# Antibody mutations at the interface with a DUF2783 protein

An exposed helical glutamate, surrounded by antibody side chains, marked the modeled binding site on the target, a DUF2783 domain-containing protein from Pseudomonadota. All structures and binding effects described here were computed, and none was tested experimentally.

Target sequence: MNNKSLNRAPNIPDPDGFYEELINAQRDLSDEQADIFVSKLALILANHVGERAVLREALGLARNNTLSMNE

Starting antibody Fv: VH: EVQLVESGGGLVKPGGSLRLSCAASGFTFSDVSMNWVRQAPGKGLEWVGRILPELYNYPTDYAAPVKGRFTISRDDSKNTLYLQMNSLKSEDTAVYYCTTRVPDFKRRTLSEYWGQGTLVTVSS VL: QSVLTQPPSVSGAPGQRVTISCTGSSSNIGAGYYVYWYQQLPGTAPKLIIYGNSRRASGVPDRFSASKSGPSASLAITGLQAEDEADYYCQSYDDGENPGYVFGTGTKVTVL

Co-folded model of the target and the binder:
């Protein structure tokens, strides 16, 4: 089923647990390797989603949240 | 230094209401989930519920015994977590803790912080 | 309501090894969710000692270790010391009818 907008409702069981898995997957990586890892993972997941409108919305959300953290 | 400080506990009659607060400092509050955990005197730990952070638009989950009676909320501008407890029962008597898991991306580790707890006594 | 099952107590002499089992189900540990372990000294809040199934929290000595197999997990304490006398709880996520975290029933460790 095509999803034409970003799903913002909870969709992953145990999202905090998955966040922990993400951190653990970067264990023993250098800072440079960790940056590369996150970039590669984002592209792999984006390819799986495959809907450009959804991906653009996700980019906007991530950018806005990131900019609101900087003080 | 990370601190979590609960307040608002006390004595309340069955059927009453009480609101707990958890003041947080020392980490980016808006980035993390917050949990309530309780422990009845002489008993084990029981998870009460949690609220996810801003990124997920603040969804909540509750343990079965408290669904429909308890409401978790947060005010990220005040770094404060809340627990609204309605229709209280004697089995809700416990020390209530707020807790959070805080990732450290630079060290690629996880830390967990707990408050000191606040006692809620439900007794006629 | 889901719960993780632990023995009520275990004991050992100083220097010995004790293990604490944590038995879950296909909706929690058996579904692949991480297992956490907590130590609670008398009169204090619980303290995380193990996360991510087997990673020690900061400051936890390496005589504490943990593992997971299928729907079950285990905490081991080697070189048992008097200060290890406490209550221990496992925890995991449960994706059953009431999704959320579930604690184990708790185990009192006694140092003889």
């Amino acid at each position: 089923m095509n999803n034409k907008s970003l799903n913002r409702a909870p969709n992953i069981p145990d999202p905090d647990g998955f966040y922990e898995e993400l951190i653990n997957a970067q264990r023993d990586l250098s800072d440079e390797q960790a940056d590369i890892f996150v970039s590669k993972l984002a592209l792999i997941l984006a390819n799986h989603v495959g809907e450009r409108a959804v991906l653009r919305e996700a980019l906007g959300l991530a950018r806005n949240n990131t900019l609101s953290m900087n003080e | 230094e990370v601190q979590l400080v609960e307040s608002g506990g006390g004595l309340v009659k069955p059927g009453g209401s009480l609101r707990l607060s958890c003041a947080a400092s020392g980490f980016t509050f808006s980035d993390v989930s917050m949990n309530w955990v309780r422990q009845a005197p002489g008993k084990g730990l029981e998870w009460v519920g949690r609220i996810l952070p801003e990124l997920y638009n603040y969804p909540t989950d509750y343990a079965a015994p408290v669904k429909g009676r308890f409401t978790i909320s947060r005010d990220d501008s005040k770094n404060t977590l809340y627990l609204q407890m309605n229709s209280l029962k004697s089995e809700d008597t416990a020390v209530y803790y707020c807790t959070t898991r805080v990732p450290d991306f630079k060290r690629r580790t996880l830390s967990e912080y707990w408050g000191q707890g606040t006692l809620v006594t439900v007794s006629s | 309501q889901s719960v993780l099952t632990q023995p009520p107590s275990v004991s050992g002499a100083p220097g010995q090894r004790v293990t604490i089992s944590c038995t879950g189900s296909s909706s929690n540990i058996g579904a692949g969710y991480y297992v956490y372990w907590y130590q609670q000294l008398p009169g204090t809040a619980p303290k995380l000692i193990i996360y991510g199934n087997s990673r020690r929290a900061s400051g936890v000595p390496d005589r504490f270790s943990a593992s997971k197999s299928g729907p079950s997990a285990s905490l081991a304490i080697t070189g048992l010391q008097a200060e290890d006398e406490a209550d221990y709880y496992c925890q995991s996520y449960d994706d059953g009818e009431n999704p959320g975290y579930v604690f184990g029933t708790g185990t009192k460790v006694t140092v003889l």

Numbering runs sequentially along each chain. The glutamate, target Glu20, lay in a helix with Asp16, Tyr19, Ile23 and Asn24, flanked by loops bearing Arg8, Pro10 and Asp14 on one side and Arg27 on the other. Each design was built from and compared with the working design, the best so far, and its mutations were kept only if it improved the prediction.

## 1. Heavy-chain 56, 105 and 109; light-chain 33

The first design changed heavy-chain tyrosine 56 to arginine, phenylalanine 105 to valine and threonine 109 to valine, and light-chain tyrosine 33 to isoleucine. With these mutations, predicted binding was diminished.

The aromatic residues had lain against the target: heavy-chain Tyr56 on Pro15, heavy-chain Phe105 on Tyr19 and Ile23, and light-chain Tyr33 on Pro13 and Asp14. Heavy-chain Thr109 had only grazed target Ile23. Losing these rings may have cost packing, but the new complex could not be modeled reliably.

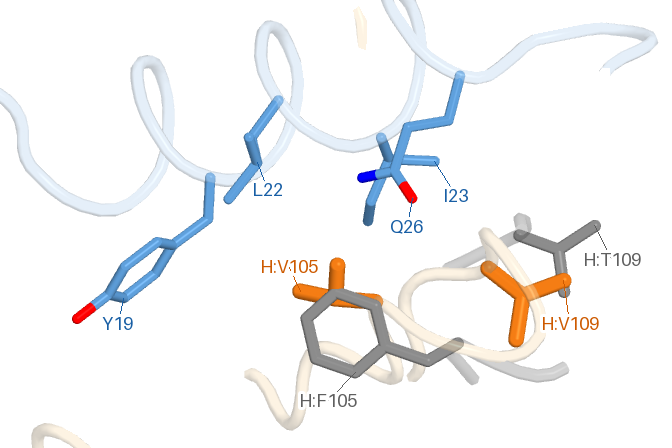
Heavy-chain phenylalanine 105 to valine and threonine 109 to valine near target Tyr19, Leu22, Ile23 and Gln26, with old side chains gray, new ones orange and target residues blue. Here and below, any dashes link polar atoms that lie close in one sampled model; the description keeps to bonds found in a majority of the models.

## 2. Heavy-chain 55, 57 and 110; light-chain 51

Heavy-chain leucine 55 to tyrosine, asparagine 57 to arginine and leucine 110 to arginine were combined with light-chain tyrosine 51 to glutamine. By the model's reckoning, this variant was a stronger binder, and it became the working design.

In CDR-H3, Leu110 had simply rested on target Glu20. Arginine formed a salt bridge there, hydrogen-bonded to the Asp16 backbone and lay along Tyr19 and Ile23. Heavy-chain Tyr55 packed against target Arg8 and Leu61 and made a backbone hydrogen bond to Arg8, where leucine had hardly reached the target. Light-chain Gln51, in the framework, settled against target Glu20.

The gain, attributable to no single mutation, came although heavy-chain Arg57 approached the like-charged target Arg8 and heavy-chain Arg50 lost its salt bridge to target Asp16.

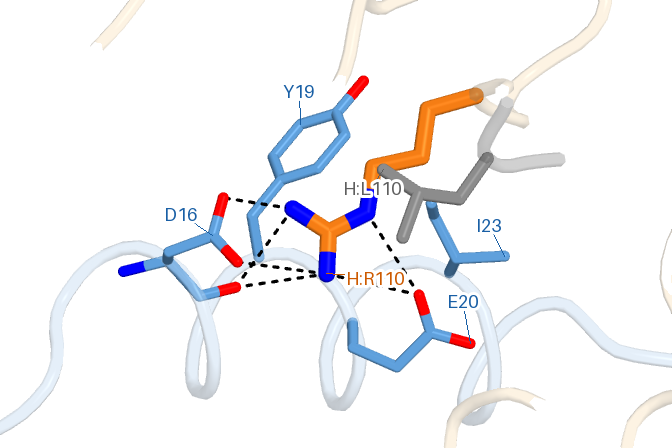
Heavy-chain leucine 110 to arginine near target Asp16, Tyr19, Glu20 and Ile23, with the old binder superimposed on the new pose.

## 3. Heavy-chain 103

Once heavy-chain proline 103 to phenylalanine was introduced, the modeled interaction was strengthened, and the mutation was carried forward.

In the working design, this CDR-H3 proline had packed only against target Tyr19. Phenylalanine covered Asp16, Tyr19, Glu20 and Ile23, suggesting that a broad ring suited this face of the helix. Heavy-chain Arg110 gave up its contacts with target Asp16, Tyr19 and Ile23, while heavy-chain Phe105 gained target Leu22 and Ile23, and heavy-chain Tyr56 hydrogen-bonded to target Tyr19.

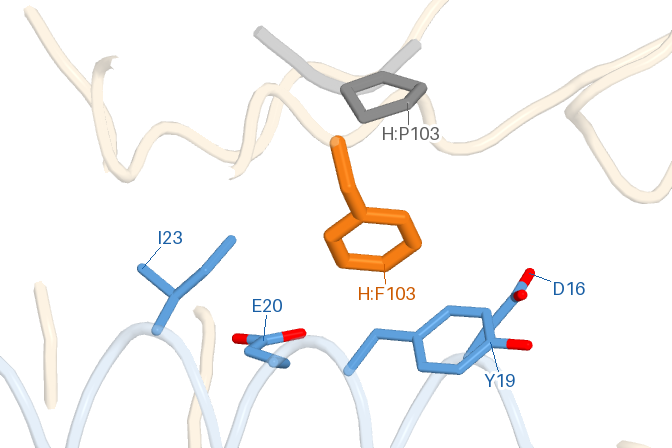
Heavy-chain proline 103 to phenylalanine near target Asp16, Tyr19, Glu20 and Ile23.

## 4. Heavy-chain 31 and 112; light-chain 54 and 55

This design changed heavy-chain aspartate 31 to glutamate and glutamate 112 to aspartate, and light-chain serine 54 to isoleucine and arginine 55 to tyrosine. Predicted engagement of the target intensified, and all four mutations entered the working design.

Of these positions, only light-chain 55, in CDR-L2, reached the target. Its arginine had brushed target Asn24, whereas tyrosine packed against Asn24 and Arg27. Light-chain Gln51 also gained a hydrogen bond to target Asn24. A neutral ring plausibly suited the positive Arg27 better, although the mutations were not tested separately.

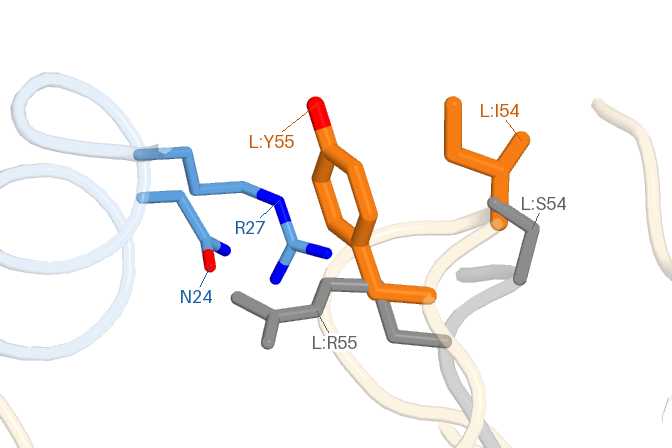
Light-chain arginine 55 to tyrosine and serine 54 to isoleucine near target Asn24 and Arg27.

## 5. Heavy-chain 104

In the presence of heavy-chain aspartate 104 to isoleucine, computed binding appeared diminished.

The CDR-H3 aspartate had only skimmed target Ile23, and isoleucine made no lasting contact. The contacts did not explain the decline.

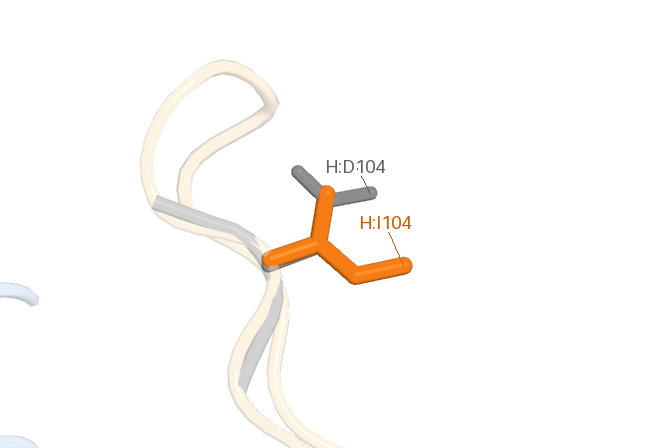
Heavy-chain aspartate 104 to isoleucine, with no target residue close enough to be drawn.

## 6. Heavy-chain 52 and 103; light-chain 34 and 93

Heavy-chain leucine 52 to tryptophan and phenylalanine 103 to tryptophan accompanied light-chain tyrosine 34 to asparagine and tyrosine 93 to lysine. The model rated this variant a far weaker binder than the working design.

Both tryptophans kept their predecessors' packing partners, and light-chain Lys93 still lay against target Asp14. Light-chain Asn34, however, lost the tyrosine's packing on target Glu20 and Glu21 and its hydrogen bond to Asn24. Heavy-chain Ser33 and Tyr56 also lost hydrogen bonds to target Asp16 and Tyr19, respectively. These losses may have outweighed new bonds, including one from heavy-chain Trp103 to target Asp16.

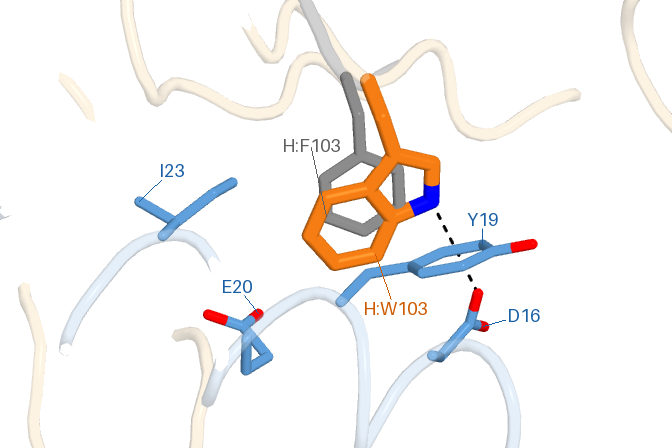
Heavy-chain phenylalanine 103 to tryptophan near target Asp16, Tyr19, Glu20 and Ile23.

## 7. Heavy-chain 105

Once heavy-chain phenylalanine 105 to arginine was made, the predicted interaction was undermined.

The ring had covered target Tyr19, Leu22 and Ile23, while arginine merely brushed Tyr19 and Met69. A charged side chain was probably a poor match for this hydrophobic patch.

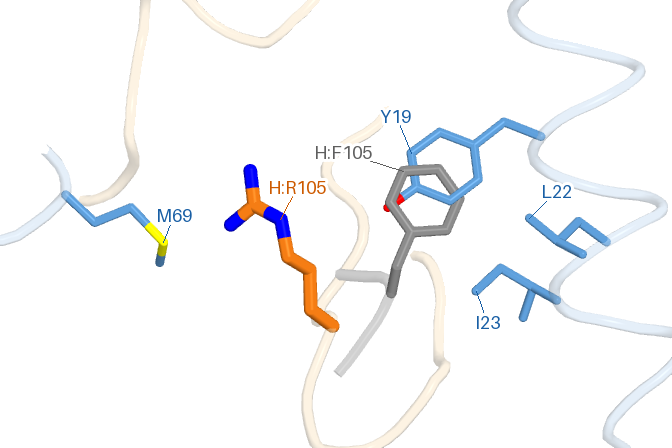
Heavy-chain phenylalanine 105 to arginine near target Tyr19, Leu22, Ile23 and Met69.

## 8. Light-chain 52

With light-chain glycine 52 to tyrosine, modeled engagement of the target waned.

Glycine had scarcely met target Asn24, whereas tyrosine packed against Glu20, Asn24 and Arg27. However, light-chain Gln51 lost its contacts with target Glu20 and Asn24, and light-chain Tyr55 lost Asn24. The added bulk seemed to displace useful neighbors.

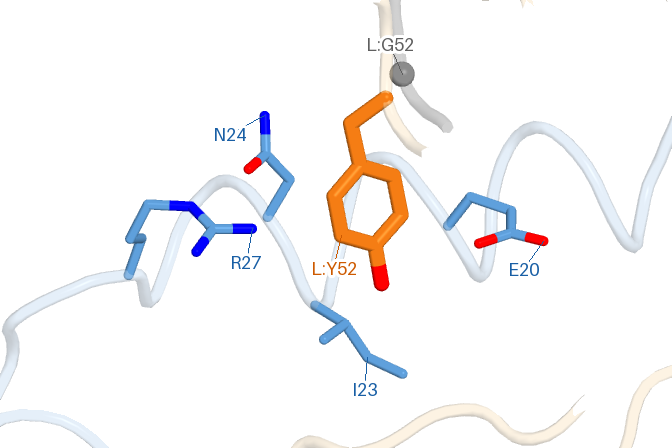
Light-chain glycine 52 to tyrosine near target Glu20, Ile23, Asn24 and Arg27.

## 9. Light-chain 36

In the presence of light-chain tyrosine 36 to arginine, predicted binding was reduced.

This CDR-L1 tyrosine had both packed against and hydrogen-bonded to target Glu20. Arginine formed a salt bridge instead, as did heavy-chain Arg101, but heavy-chain Arg110 lost its own. The extra positive charge apparently reshuffled the glutamate's partners without replacing the ring's contribution.

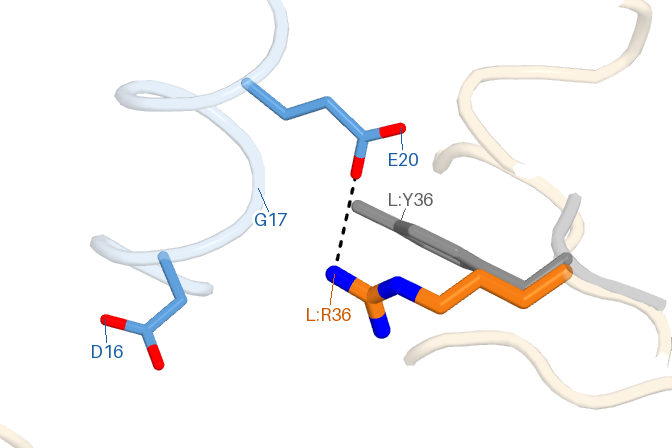
Light-chain tyrosine 36 to arginine near target Asp16, Gly17 and Glu20.

## 10. Light-chain 55

By the model's reckoning, the light-chain tyrosine 55 to serine variant was a weaker binder than the working design.

Serine did not reach target Asn24 or Arg27, and light-chain Gln51 lost its hold on target Glu20 and Asn24. This single mutation supported a role for the tyrosine's packing.

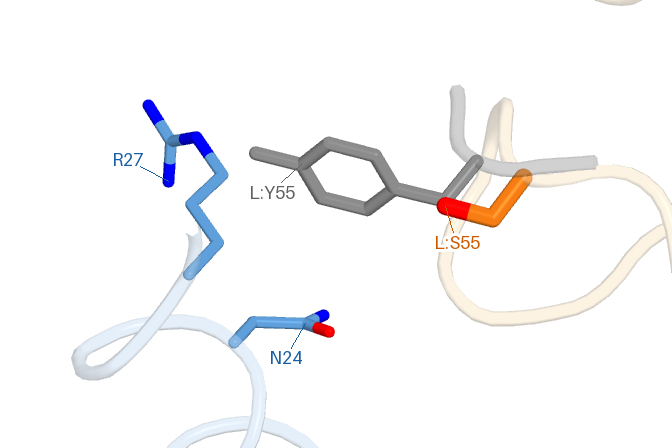
Light-chain tyrosine 55 to serine near target Asn24 and Arg27.

## 11. Light-chain 36

Once light-chain tyrosine 36 to valine was in place, the computed interaction was weakened.

Valine had no hydroxyl to offer target Glu20 and hardly reached it, and light-chain Tyr34 lost its hydrogen bond to target Asn24. Together with the arginine result, this suggested that the position benefited from combining packing with a neutral hydrogen-bond donor.

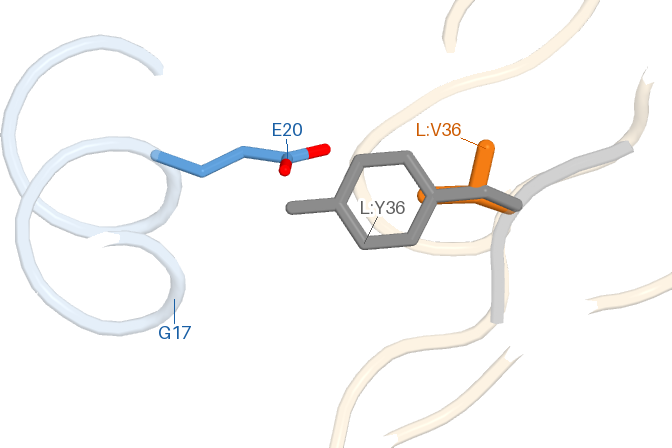
Light-chain tyrosine 36 to valine near target Gly17 and Glu20.

## 12. Heavy-chain 55 and 101; light-chain 51 and 55

This design combined heavy-chain tyrosine 55 to tryptophan and arginine 101 to lysine with light-chain glutamine 51 to lysine and tyrosine 55 to serine. Its predicted engagement of the target waned.

Heavy-chain Trp55 kept target Leu61 but exchanged Arg8 for Asn65, and heavy-chain position 101 remained peripheral. Light-chain Lys51 lost the glutamine's hydrogen bond to target Asn24 and only grazed Glu20. Light-chain Ser55, already unfavorable alone, again made no stable contact and probably contributed.

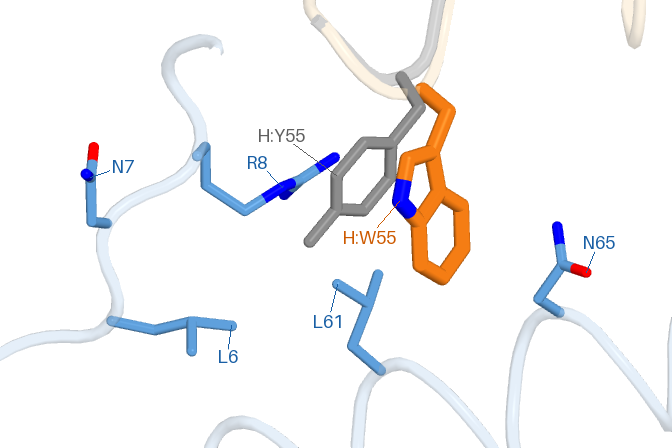
Heavy-chain tyrosine 55 to tryptophan near target Arg8, Leu61 and Asn65.

## 13. Heavy-chain 54

In the presence of heavy-chain glutamate 54 to lysine, modeled binding appeared essentially unaffected, and the glutamate was retained.

The charge reversal removed a CDR-H2 salt bridge to target Arg8, which lysine only brushed. That pair apparently contributed little, perhaps because water competed for both charges.

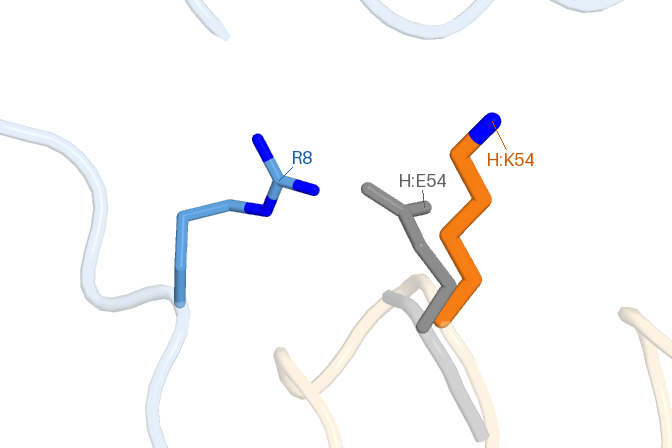
Heavy-chain glutamate 54 to lysine near target Arg8.

## 14. Heavy-chain 56 and 101; light-chain 51 and 52

Heavy-chain tyrosine 56 to phenylalanine and arginine 101 to glutamine were paired with light-chain glutamine 51 to tryptophan and glycine 52 to leucine. The variant was predicted to be a much weaker binder than the working design.

Heavy-chain Phe56 still packed against target Pro10 but could not hydrogen-bond to Tyr19, and heavy-chain Gln101 stayed peripheral. Light-chain Trp51 and Leu52 both lay against target Glu20, while light-chain Tyr34 lost that contact. The hydrogen bonds from light-chain positions 34 and 51 to target Asn24 disappeared, although light-chain Tyr55 gained one. Crowding was again a plausible factor.

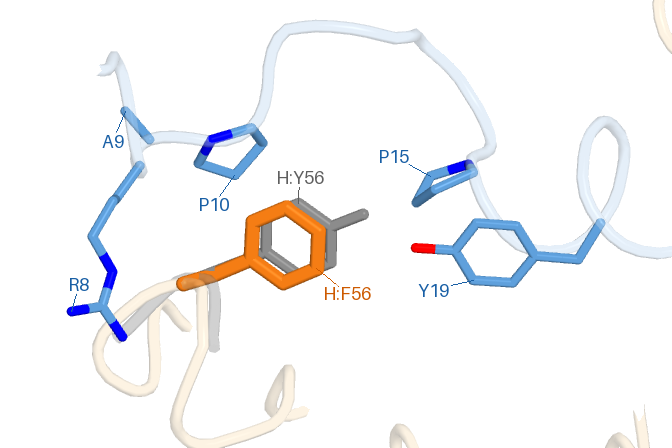
Heavy-chain tyrosine 56 to phenylalanine near target Pro10, Pro15 and Tyr19.

## 15. Light-chain 52, 55, 93 and 101

Once light-chain glycine 52 to alanine, tyrosine 55 to asparagine, tyrosine 93 to arginine and tyrosine 101 to glutamate were made, the predicted interaction was severely undermined.

In CDR-L3, Glu101 replaced a hydrogen bond and packing at target Asp14 with a likely repulsion, although Arg93 formed a salt bridge there. Light-chain Asn55 hydrogen-bonded to target Asn24 and Arg27, and light-chain Ala52 added little. Farther away, heavy-chain Tyr55 lost target Arg8. The new polar bonds evidently did not compensate for the combined changes.

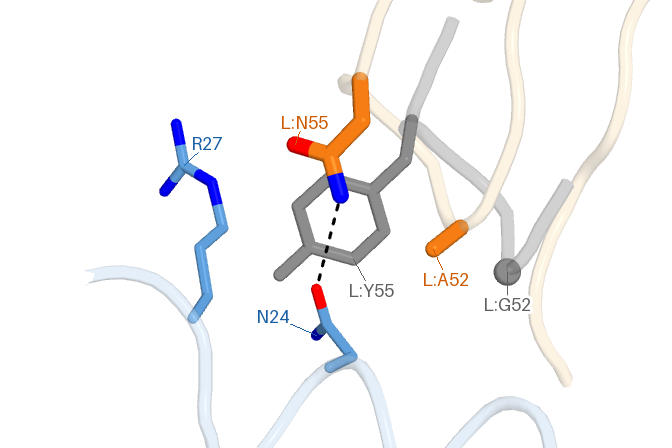
Light-chain tyrosine 55 to asparagine and glycine 52 to alanine near target Asn24 and Arg27.

## 16. Heavy-chain 33, 103, 104 and 108

This design changed heavy-chain serine 33 to aspartate, phenylalanine 103 to aspartate, aspartate 104 to serine and arginine 108 to glutamine. Computed engagement of the target fell sharply.

No reliable complex emerged, so only the earlier contacts could be interpreted. Heavy-chain Ser33 had hydrogen-bonded to target Asp16, and heavy-chain Phe103 had covered Asp16 and Glu20, so aspartates at these positions risked repulsion. Heavy-chain Arg108 had formed a salt bridge with target Asp31, which glutamine could not reproduce.

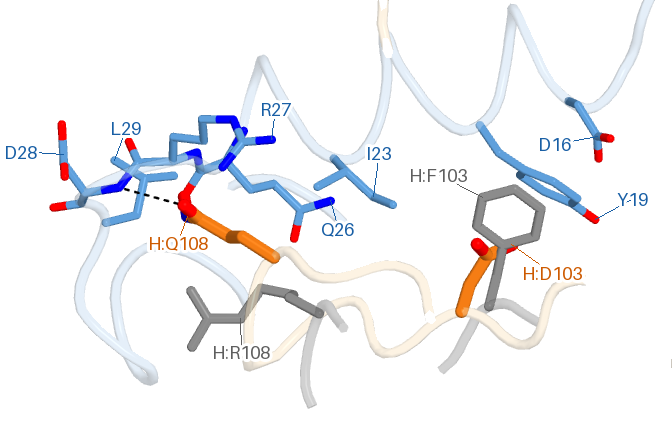
Heavy-chain arginine 108 to glutamine and phenylalanine 103 to aspartate near target Asp16, Tyr19, Ile23, Gln26 and Leu29.

## 17. Heavy-chain 56, 103 and 110; light-chain 51

In the presence of heavy-chain tyrosine 56 to leucine, phenylalanine 103 to tyrosine and arginine 110 to alanine, with light-chain glutamine 51 to tyrosine, predicted binding was greatly diminished.

Heavy-chain Ala110 lost the salt bridge to target Glu20, although heavy-chain Arg101 formed one. Heavy-chain Tyr103 hydrogen-bonded to the target Asp16 backbone but no longer packed against Tyr19. Heavy-chain Leu56 also lost target Tyr19, and heavy-chain Tyr55 shifted there from Arg8. Light-chain Tyr51 bonded to target Arg27 instead of Asn24. These effects could not be separated.

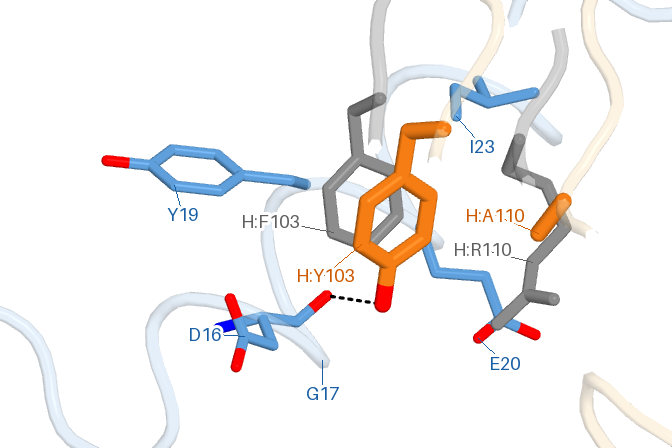
Heavy-chain phenylalanine 103 to tyrosine and arginine 110 to alanine near target Asp16, Tyr19, Glu20 and Ile23.

## The resulting design and the preferences of the site

Design 4, which included the mutations of designs 2 and 3, was best overall. Its complex was modeled confidently, and it was predicted to bind far better than the starting antibody.

Final antibody Fv: VH: EVQLVESGGGLVKPGGSLRLSCAASGFTFSEVSMNWVRQAPGKGLEWVGRILPEYYRYPTDYAAPVKGRFTISRDDSKNTLYLQMNSLKSEDTAVYYCTTRVFDFKRRTRSDYWGQGTLVTVSS VL: QSVLTQPPSVSGAPGQRVTISCTGSSSNIGAGYYVYWYQQLPGTAPKLIIQGNIYRASGVPDRFSASKSGPSASLAITGLQAEDEADYYCQSYDDGENPGYVFGTGTKVTVL

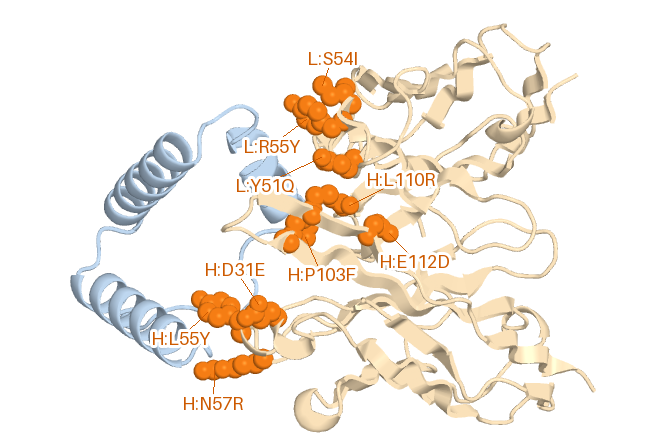
The final complex, with the target pale blue, the binder pale orange and side chains differing from the start shown as orange spheres.

Single mutations gave the clearest guidance. The predictions favored phenylalanine at heavy-chain 103 and 105, covering the helix around target Tyr19 and Ile23. They also favored tyrosine at light-chain 36, bonding to target Glu20, and at light-chain 55, lying against target Asn24 and Arg27. Glycine at light-chain 52 appeared to leave room for its neighbors, and aspartate was preferred to isoleucine at heavy-chain 104 for unclear reasons.

Combined mutations gave less direct support for heavy-chain Arg110 and Arg108 opposite target Glu20 and Asp31, heavy-chain Tyr55 and Tyr56 around target Arg8, Pro10 and Tyr19, light-chain Tyr34 and Gln51 at target Asn24, and light-chain Tyr101 at target Asp14.

The predictions generally disfavored replacing interface rings with small or charged side chains, adding bulk at light-chain 52, and placing acids near target Asp14, Asp16 or Glu20. Overall, they favored well-fitted aromatic packing with selected polar bonds, and an added salt bridge did not by itself ensure a gain.